User: The target is a flavodoxin family protein from Methanobacterium.

Target sequence: MKILTIIGSPQKKGNSYQAARELEKKMKNRGNYDFEYIFLKDINLEICRGCFNCIAKGGELCPLKDDRDMIEEKMQEADGLVMVSPVYVMQVTAFMKNFIDRLAYRCHRPIYHGKKAITLSTTRGMGLDKTLKYMKDITEVWGYDVVDECGLTTPPFPYSEKLKKKIKIKS

Starting binder sequence: MSPNERLESIKRRAKKDAYLGRDAVSGAVFIDFETEDGMADVEVNPDDPDRLTLYLLKKSGELVESSITFEEAERLLQ

Here is the predicted structure of the unmutated complex.
Amino acid sequence: MKILTIIGSPQKKGNSYQAARELEKKMKNRGNYDFEYIFLKDINLEICRGCFNCIAKGGELCPLKDDRDMIEEKMQEADGLVMVSPVYVMQVTAFMKNFIDRLAYRCHRPIYHGKKAITLSTTRGMGLDKTLKYMKDITEVWGYDVVDECGLTTPPFPYSEKLKKKIKIKS
Amino acid sequence: MSPNERLESIKRRAKKDAYLGRDAVSGAVFIDFETEDGMADVEVNPDDPDRLTLYLLKKSGELVESSITFEEAERLLQ
Repeated sequence: MKILTIIGSPQKKGNSYQAARELEKKMKNRGNYDFEYIFLKDINLEICRGCFNCIAKGGELCPLKDDRDMIEEKMQEADGLVMVSPVYVMQVTAFMKNFIDRLAYRCHRPIYHGKKAITLSTTRGMGLDKTLKYMKDITEVWGYDVVDECGLTTPPFPYSEKLKKKIKIKS
Repeated sequence: MSPNERLESIKRRAKKDAYLGRDAVSGAVFIDFETEDGMADVEVNPDDPDRLTLYLLKKSGELVESSITFEEAERLLQ
């Protein structure tokens, strides 16, 4: 199975990425999975201008010509999705929020039925539940079956010892 | 040899336990491995095909970015 992990952290290879890697390790112990990563920090994804064309007429009418369609092509090729964001001020990062905004039309035109998803969030303190639920709710509206929500408190602790949480993944 | 192929070759010859990952958009590969100072990741540098970007996530939580050669990356993975 092909899994696409989308990393919304501004720290490209930081704690949220490492948490996603630990999730990958646990999944690979339970099944045959091939992982690819998208780092939202590095992609060209402009801020939505609010024109409503994509919702009204279809996604191809968005005036912004950037990496949005490439990301969705990868999402359609994959069997599963992992949505990853650290908690920034009780919510997802600006990078993840922009990605969600640019896929707002999928709330009206969902196409990802039959695919599975996991939401993953990291925090130093508060906001895991709200951030995970937000990502789950949106991902479900896009059509995904969200099979798990994973929250982790990150530094200052030995990284690997805190990631021994049980993660139940359906293939 | 492309930068991806050079990194893939380094991974195959590595004595350290290491992970080979792929960026879905660019197609670039990267290698993760554990060091005494924290978790390291080396990836293709899009601006310089003869160098790599090294990310080191220190145990403190600090993320440090630097530039290294393919030869330096190979030595780190031994």

Advisor: All structures and binding outcomes here are computed, with each verdict resting on how a predicted interface is rated and not on a measurement.

User: The first trial makes two changes to the binder, A24->Q in a loop and L63->F in the fifth strand. What happens?

Advisor: Predicted affinity is much lower, and the complex has no reliable pose. In the starting design, binder A24 nestles against the target's E36, I38 and K74 and shares a backbone hydrogen bond with target Y37, while L63 rests on target Q11 and K13. Both replacements are larger and might crowd their sites, but their effects can't be separated. The start remains the working design.

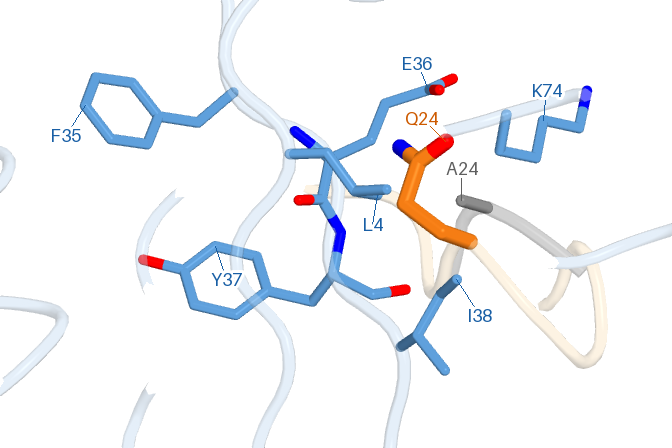
A24->Q overlaid on the earlier pose near target E36, Y37, I38 and K74, with the old side chain gray, the new one orange and target residues blue. Each close-up shows one of several predicted models, with close polar atoms joined by dashes; only those that persist from model to model count as bonds in the text.

User: What about A24->G alone?

Advisor: This gives lower predicted affinity. Glycine keeps the backbone bond to target Y37 and adds one to K74, but the packing against E36, I38 and K74 disappears. Alanine's methyl group probably fills a small space worth filling, so it stays.

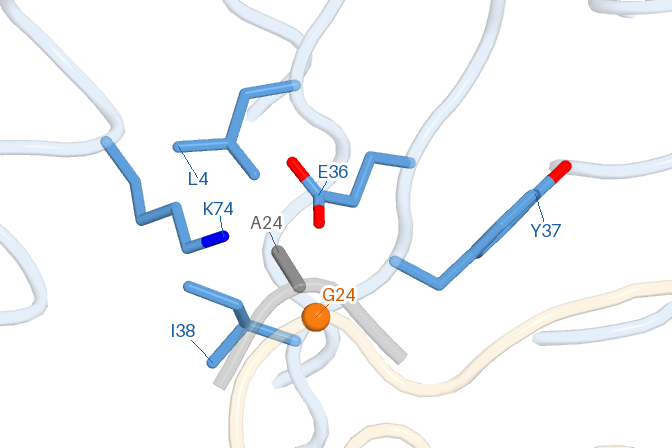
A24->G beside target E36, Y37, I38 and K74.

User: And A24->H together with D32->W, in the second strand?

Advisor: Predicted affinity is far lower, with no trustworthy placement of the binder. D32 normally hydrogen-bonds to target Y17 and forms a salt bridge with target R21. Tryptophan cannot supply that charge, and histidine puts a ring where only a methyl group sat. Either could be responsible, and neither is kept.

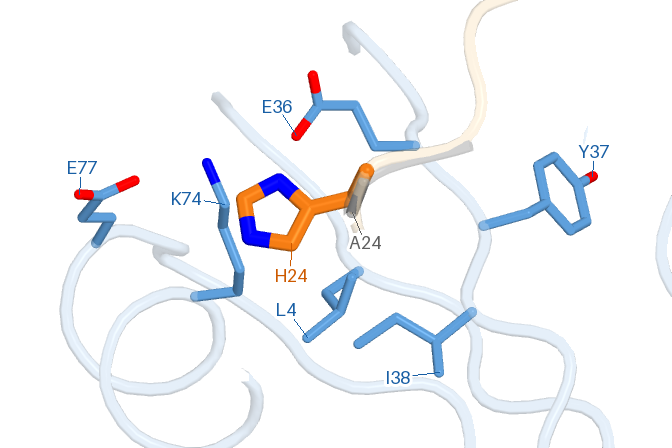
A24->H overlaid on the earlier pose near target E36, Y37, I38 and K74.

User: How does D47->K, in a binder loop, fare?

Advisor: Predicted affinity is higher. Neither the aspartate nor the lysine makes a steady contact with the target, so the contacts don't explain the gain. Reversing the charge might affect the binder's own loop or its overall electrostatics, but that is a guess. K47 joins the working design.

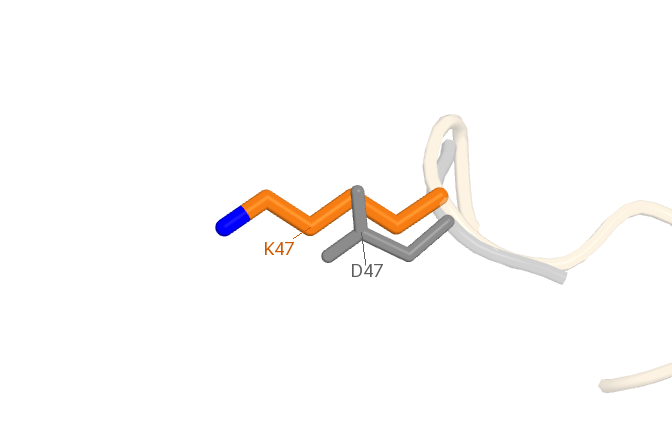
D47->K, with no target residue near enough to be drawn.

User: The next trial is D41->N, in the third strand.

Advisor: Predicted affinity is about the same. Binder D41 lies against target K13 and forms a salt bridge with it. Asparagine, similar in size but neutral, keeps the packing and hydrogen-bonds to K13 and Y17. Those bonds seem to make up for the lost charge pair. With nothing gained, the working design keeps D41.

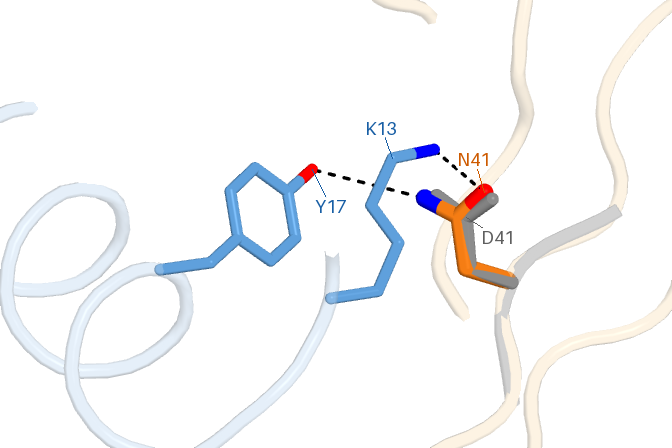
D41->N beside target K13 and Y17.

User: What does E43->P do, further along that strand?

Advisor: It leaves predicted affinity lower. Binder E43 forms salt bridges with both K12 and K13 in a target loop, whereas proline has no lasting contact. Binder D32 picks up a bridge to K13, but V25 loses target M70 and F30 loses target Y37. The missing acid probably matters, and proline, lacking a backbone NH, may also disturb the strand. E43 stays.

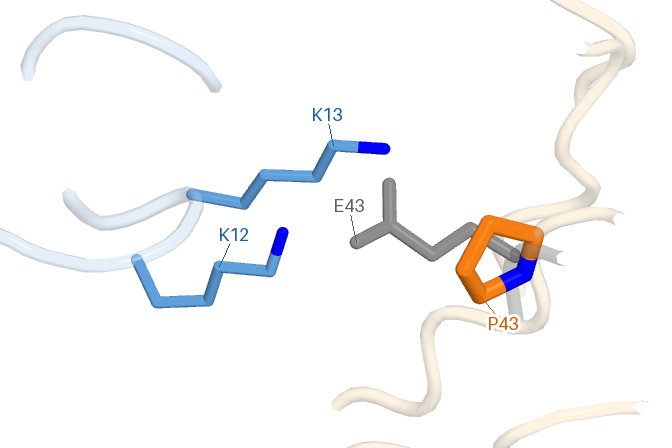
E43->P beside target K12 and K13.

User: And D41->E?

Advisor: Predicted affinity is much lower, and the binder no longer settles into a credible pose. Glutamate has the same charge as the aspartate that paired with target K13, but is one carbon longer. Since asparagine is tolerated, length appears to matter more than charge at this position. The change is dropped.

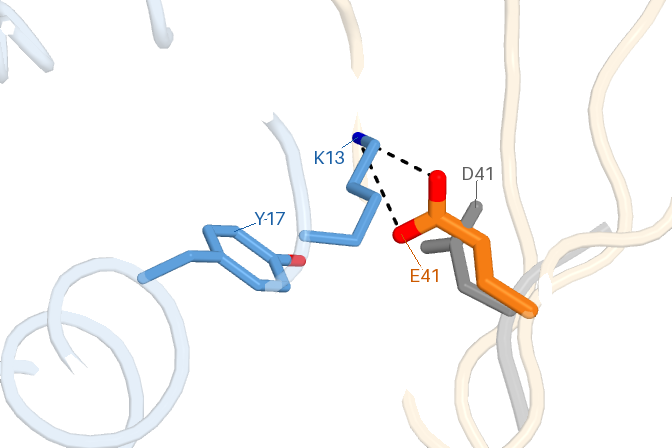
D41->E near target K13 and Y17.

User: What about D41->F with K59->I, in a loop?

Advisor: Together they give far lower predicted affinity. F41 still lies against target K13 but cannot form the salt bridge, and binder D32 gains one to that lysine. Binder F30 loses its packing on target K13, Y17 and Y37. K59 only grazed target F157 and P158, while I59 sits against P158. A bulky residue at 41 displacing F30 would fit the glutamate result, though I59 may contribute. Both are discarded.

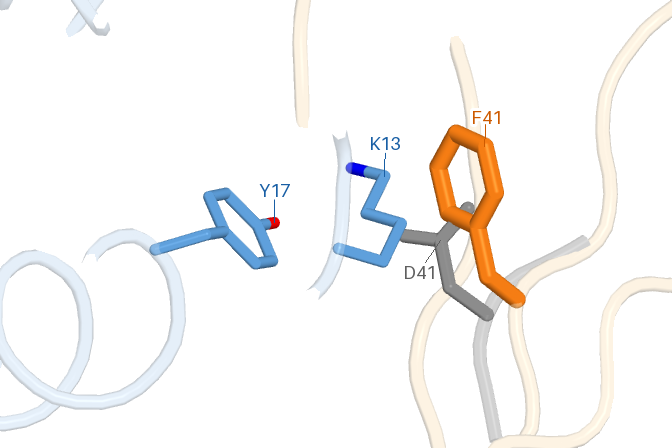
D41->F beside target K13 and Y17.

User: How does the binder do with A24->Y and D32->S?

Advisor: Predicted affinity is again much lower, and no dependable pose emerges. Tyrosine is far larger than the alanine tucked against target E36, I38 and K74. Serine, meanwhile, lacks the charge that D32 offered target R21. This trial can't tell those costs apart, and the working design is unchanged.

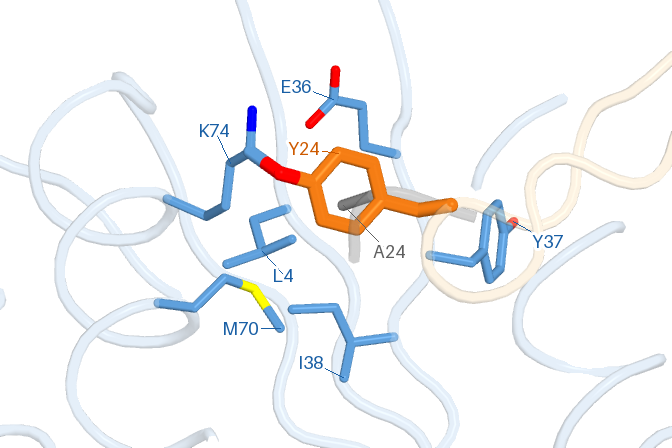
A24->Y near target E36, Y37, I38, M70 and K74.

User: Next come M39->T, in the third strand, and L63->W.

Advisor: The pair has lower predicted affinity. Threonine touches target Q18, as methionine did. Tryptophan lies on target K13 and G14, where leucine lay on Q11 and K13. Binder Y55 also loses target K12, and binder E43 ends up near target D42, a like charge. The big ring may shift the binder along this loop, but the threonine can't be ruled out. Neither carries forward.

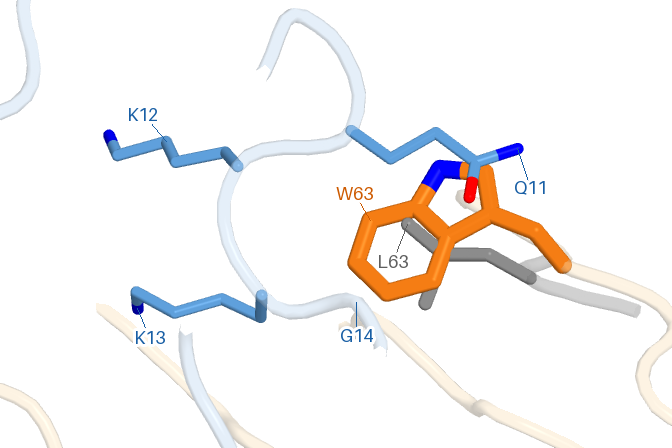
L63->W beside target Q11, K12, K13 and G14.

User: What comes of G61->M, in the fifth strand?

Advisor: Predicted affinity is lower. The glycine only brushes target F157, and methionine adds packing against target P156, so the contacts offer no clear reason. Glycine may allow a backbone shape that methionine strains. G61 is retained.

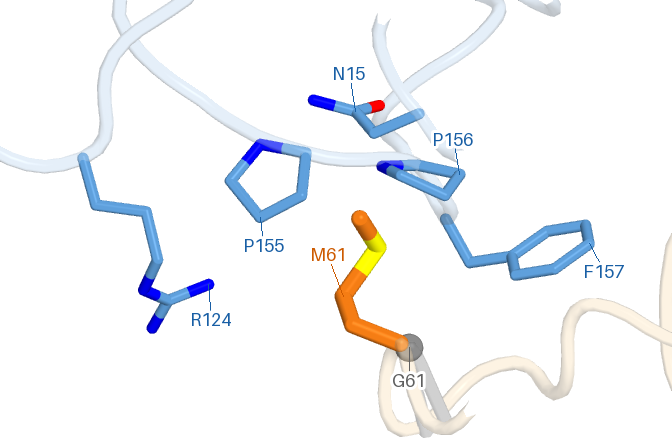
G61->M near target N15, P155, P156 and F157.

User: What if D23->E, in the first strand, is combined with D41->N?

Advisor: Predicted affinity is higher, and both changes enter the working design. Binder D23 sat close to the target's negatively charged D42. The longer glutamate avoids that approach in this model and lightly touches target Y37, I38, F39 and I43. N41 packs on target K13 and hydrogen-bonds to it.

Because D41->N alone made little difference, the gain likely comes from E23 or from the combination. Eased repulsion is only a tentative explanation, since binder E43 now comes near D42. Binder F30 and Y55 also lose contact with target K13 and K12, respectively.

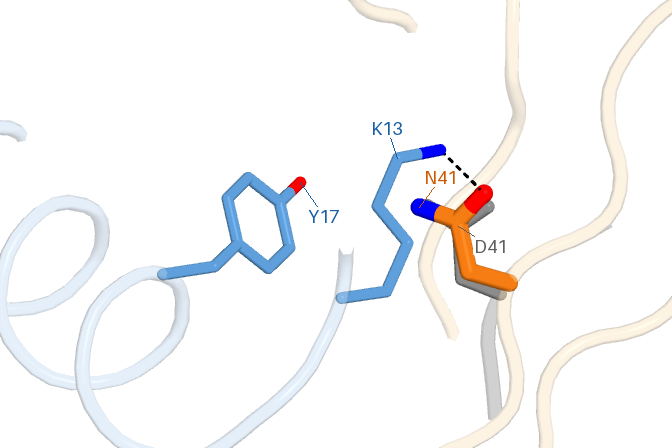
D41->N beside target K13 and Y17.

User: How about Y19->E, also in the first strand?

Advisor: Predicted affinity is far lower, leaving the binder's position uncertain. Binder Y19 lies against target R21 and E24 and hydrogen-bonds to the latter. Glutamate removes the ring and could put a negative charge beside target E24, both plausible costs. The change is not adopted.

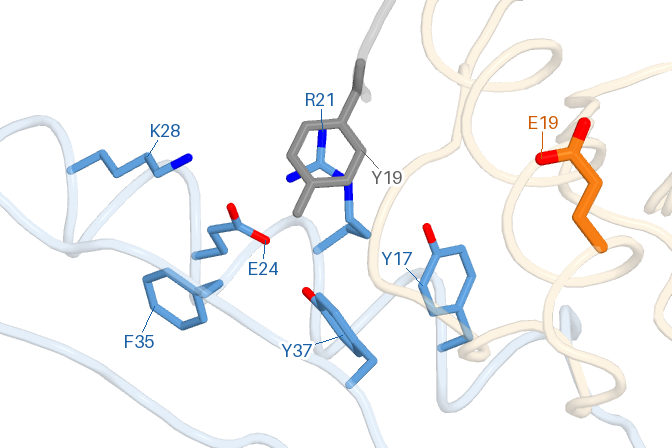
Y19->E overlaid on the earlier pose near target Y17, R21, E24 and K28.

User: And A24->L on its own?

Advisor: Here predicted affinity is much lower. Leucine keeps alanine's contacts with target E36, I38 and K74, and the backbone bond to Y37. But binder R22 loses its own backbone bond to Y37, and F30 comes off target Y37 and F39. Binder E23 gains a salt bridge to target K12 while nearing D42.

The extra bulk seems to pry the neighboring contacts apart. That fits the paired trials with glutamine, histidine and tyrosine here, and since glycine also loses ground, alanine looks like the best size. It stays.

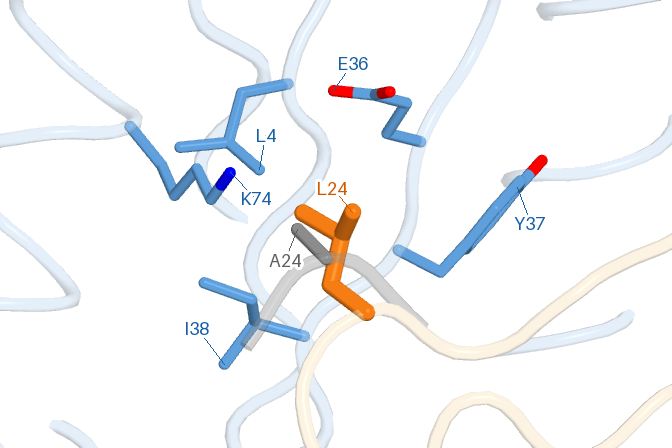
A24->L beside target E36, Y37, I38 and K74.

User: What does Y19->H give?

Advisor: Predicted affinity is essentially unchanged. Histidine still rests against target R21, though the contacts with target E24 are gone, and binder Y55 regains target K12. This suggests that a ring at 19 matters more than the tyrosine's hydrogen bond. The working design keeps Y19.

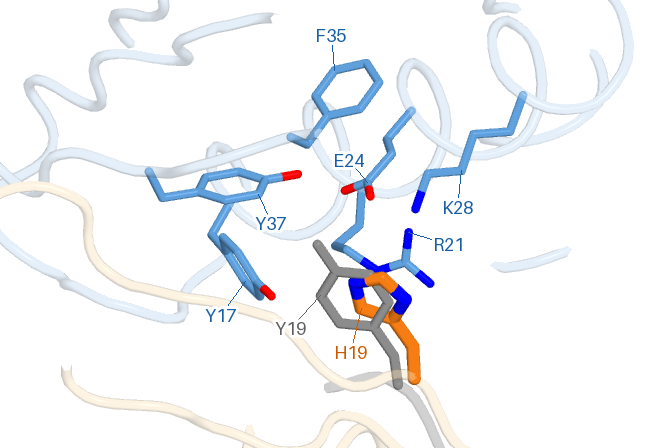
Y19->H near target Y17, R21 and E24.

User: What happens with E23->W?

Advisor: The result is far lower predicted affinity and no convincing pose. Binder E23 only skims target Y37, I38, F39 and I43. Those greasy neighbors might seem to suit tryptophan, but its rigid double ring probably can't fit so close to the backbone pairing with Y37. The acidic charge is lost too. E23 remains.

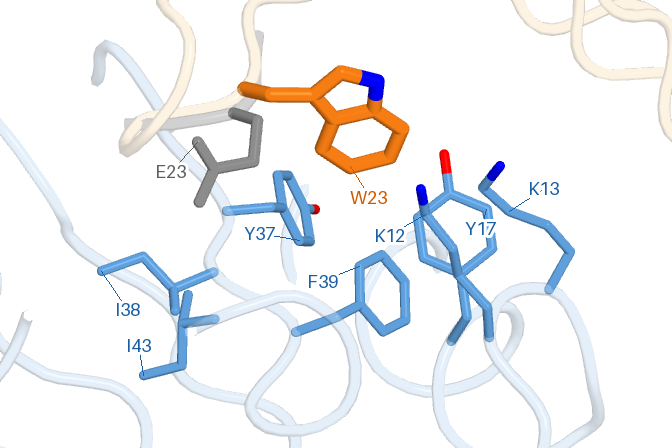
E23->W near target K12, Y37, I38, F39 and I43.

User: And its neighbor in the strand, R22->Y?

Advisor: Predicted affinity is lower. Binder R22 lies along target E36 and forms a salt bridge with it. Tyrosine keeps the backbone bond to target Y37 but loses both E36 contacts, and binder F30 loses target F39. A new bridge from binder E23 to target K12 evidently doesn't compensate. A long, positive side chain seems to suit this acidic spot, so R22 stays.

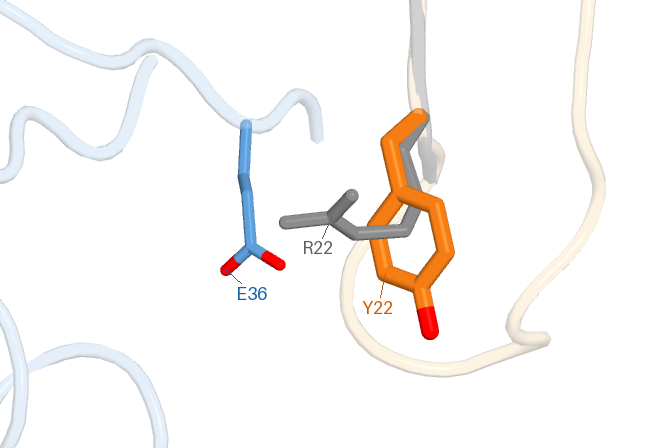
R22->Y beside target E36.

User: What about Y19->W?

Advisor: This time predicted affinity is higher. Tryptophan gives up tyrosine's packing on target R21 and E24 and the hydrogen bond to E24, and leans on target K25. The backbones of binder W19 and L20 now both hydrogen-bond to target R21. Binder E23 bridges to target K12, and it replaces binder E43 as the acid near D42.

The broad ring against lysine's long chain, along with the new backbone bonds, probably accounts for the gain. It also fits histidine being tolerated where glutamate is not. W19 goes into the working design.

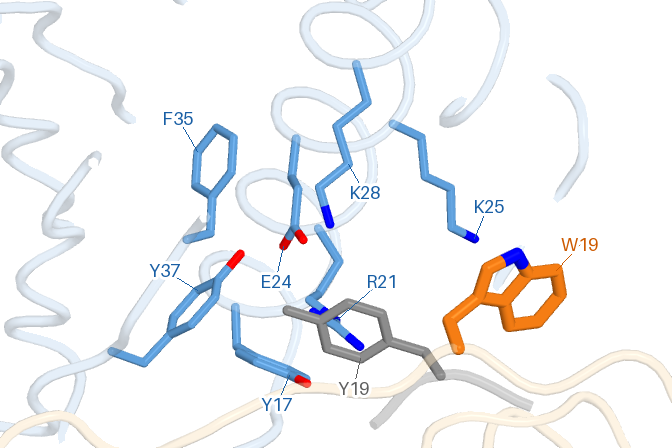
Y19->W near target R21, E24, K25 and K28.

User: Which design is best overall?

Advisor: It is the one carrying Y19->W, D23->E, D41->N and D47->K. Its predicted affinity is much higher than that of the start, and its interface is modelled with confidence.

Final binder sequence: MSPNERLESIKRRAKKDAWLGREAVSGAVFIDFETEDGMANVEVNPKDPDRLTLYLLKKSGELVESSITFEEAERLLQ

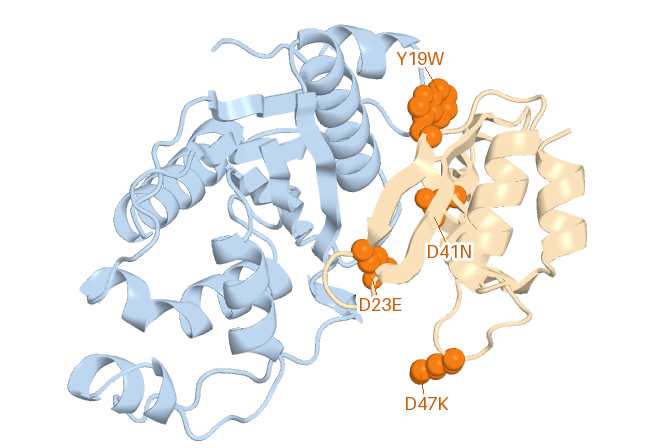
The whole final complex, with the target pale blue, the binder pale orange and the side chains that differ from the start as orange spheres.

User: So what does this target want from a binder?

Advisor: The predictions favor backbone pairing with target Y37 through binder positions 22 and 24. They prefer arginine at 22, facing target D34 and E36, and alanine at 24. Nearby, binder V25 covers target I38 and M70, and F30 lies against target Y17, Y37 and F39. Neither is varied here, but F30 loses contacts in several poorer designs.

Toward target R21 and K25, the predictions favor a ring at 19, with tryptophan the best tried. Binder D32 pairs with R21 and Y17, though it is never changed alone. Around target K12 and K13, they favor glutamates at 23 and 43 and a short polar residue, asparagine or aspartate, at 41. Lysine at 47 and glycine at 61 are also preferred, for reasons the contacts don't reveal.

They argue against anything larger or smaller than alanine at 24, a longer side chain at 41, tryptophan at 23, glutamate at 19, and removing the charged partners of target E36, K12 and K13.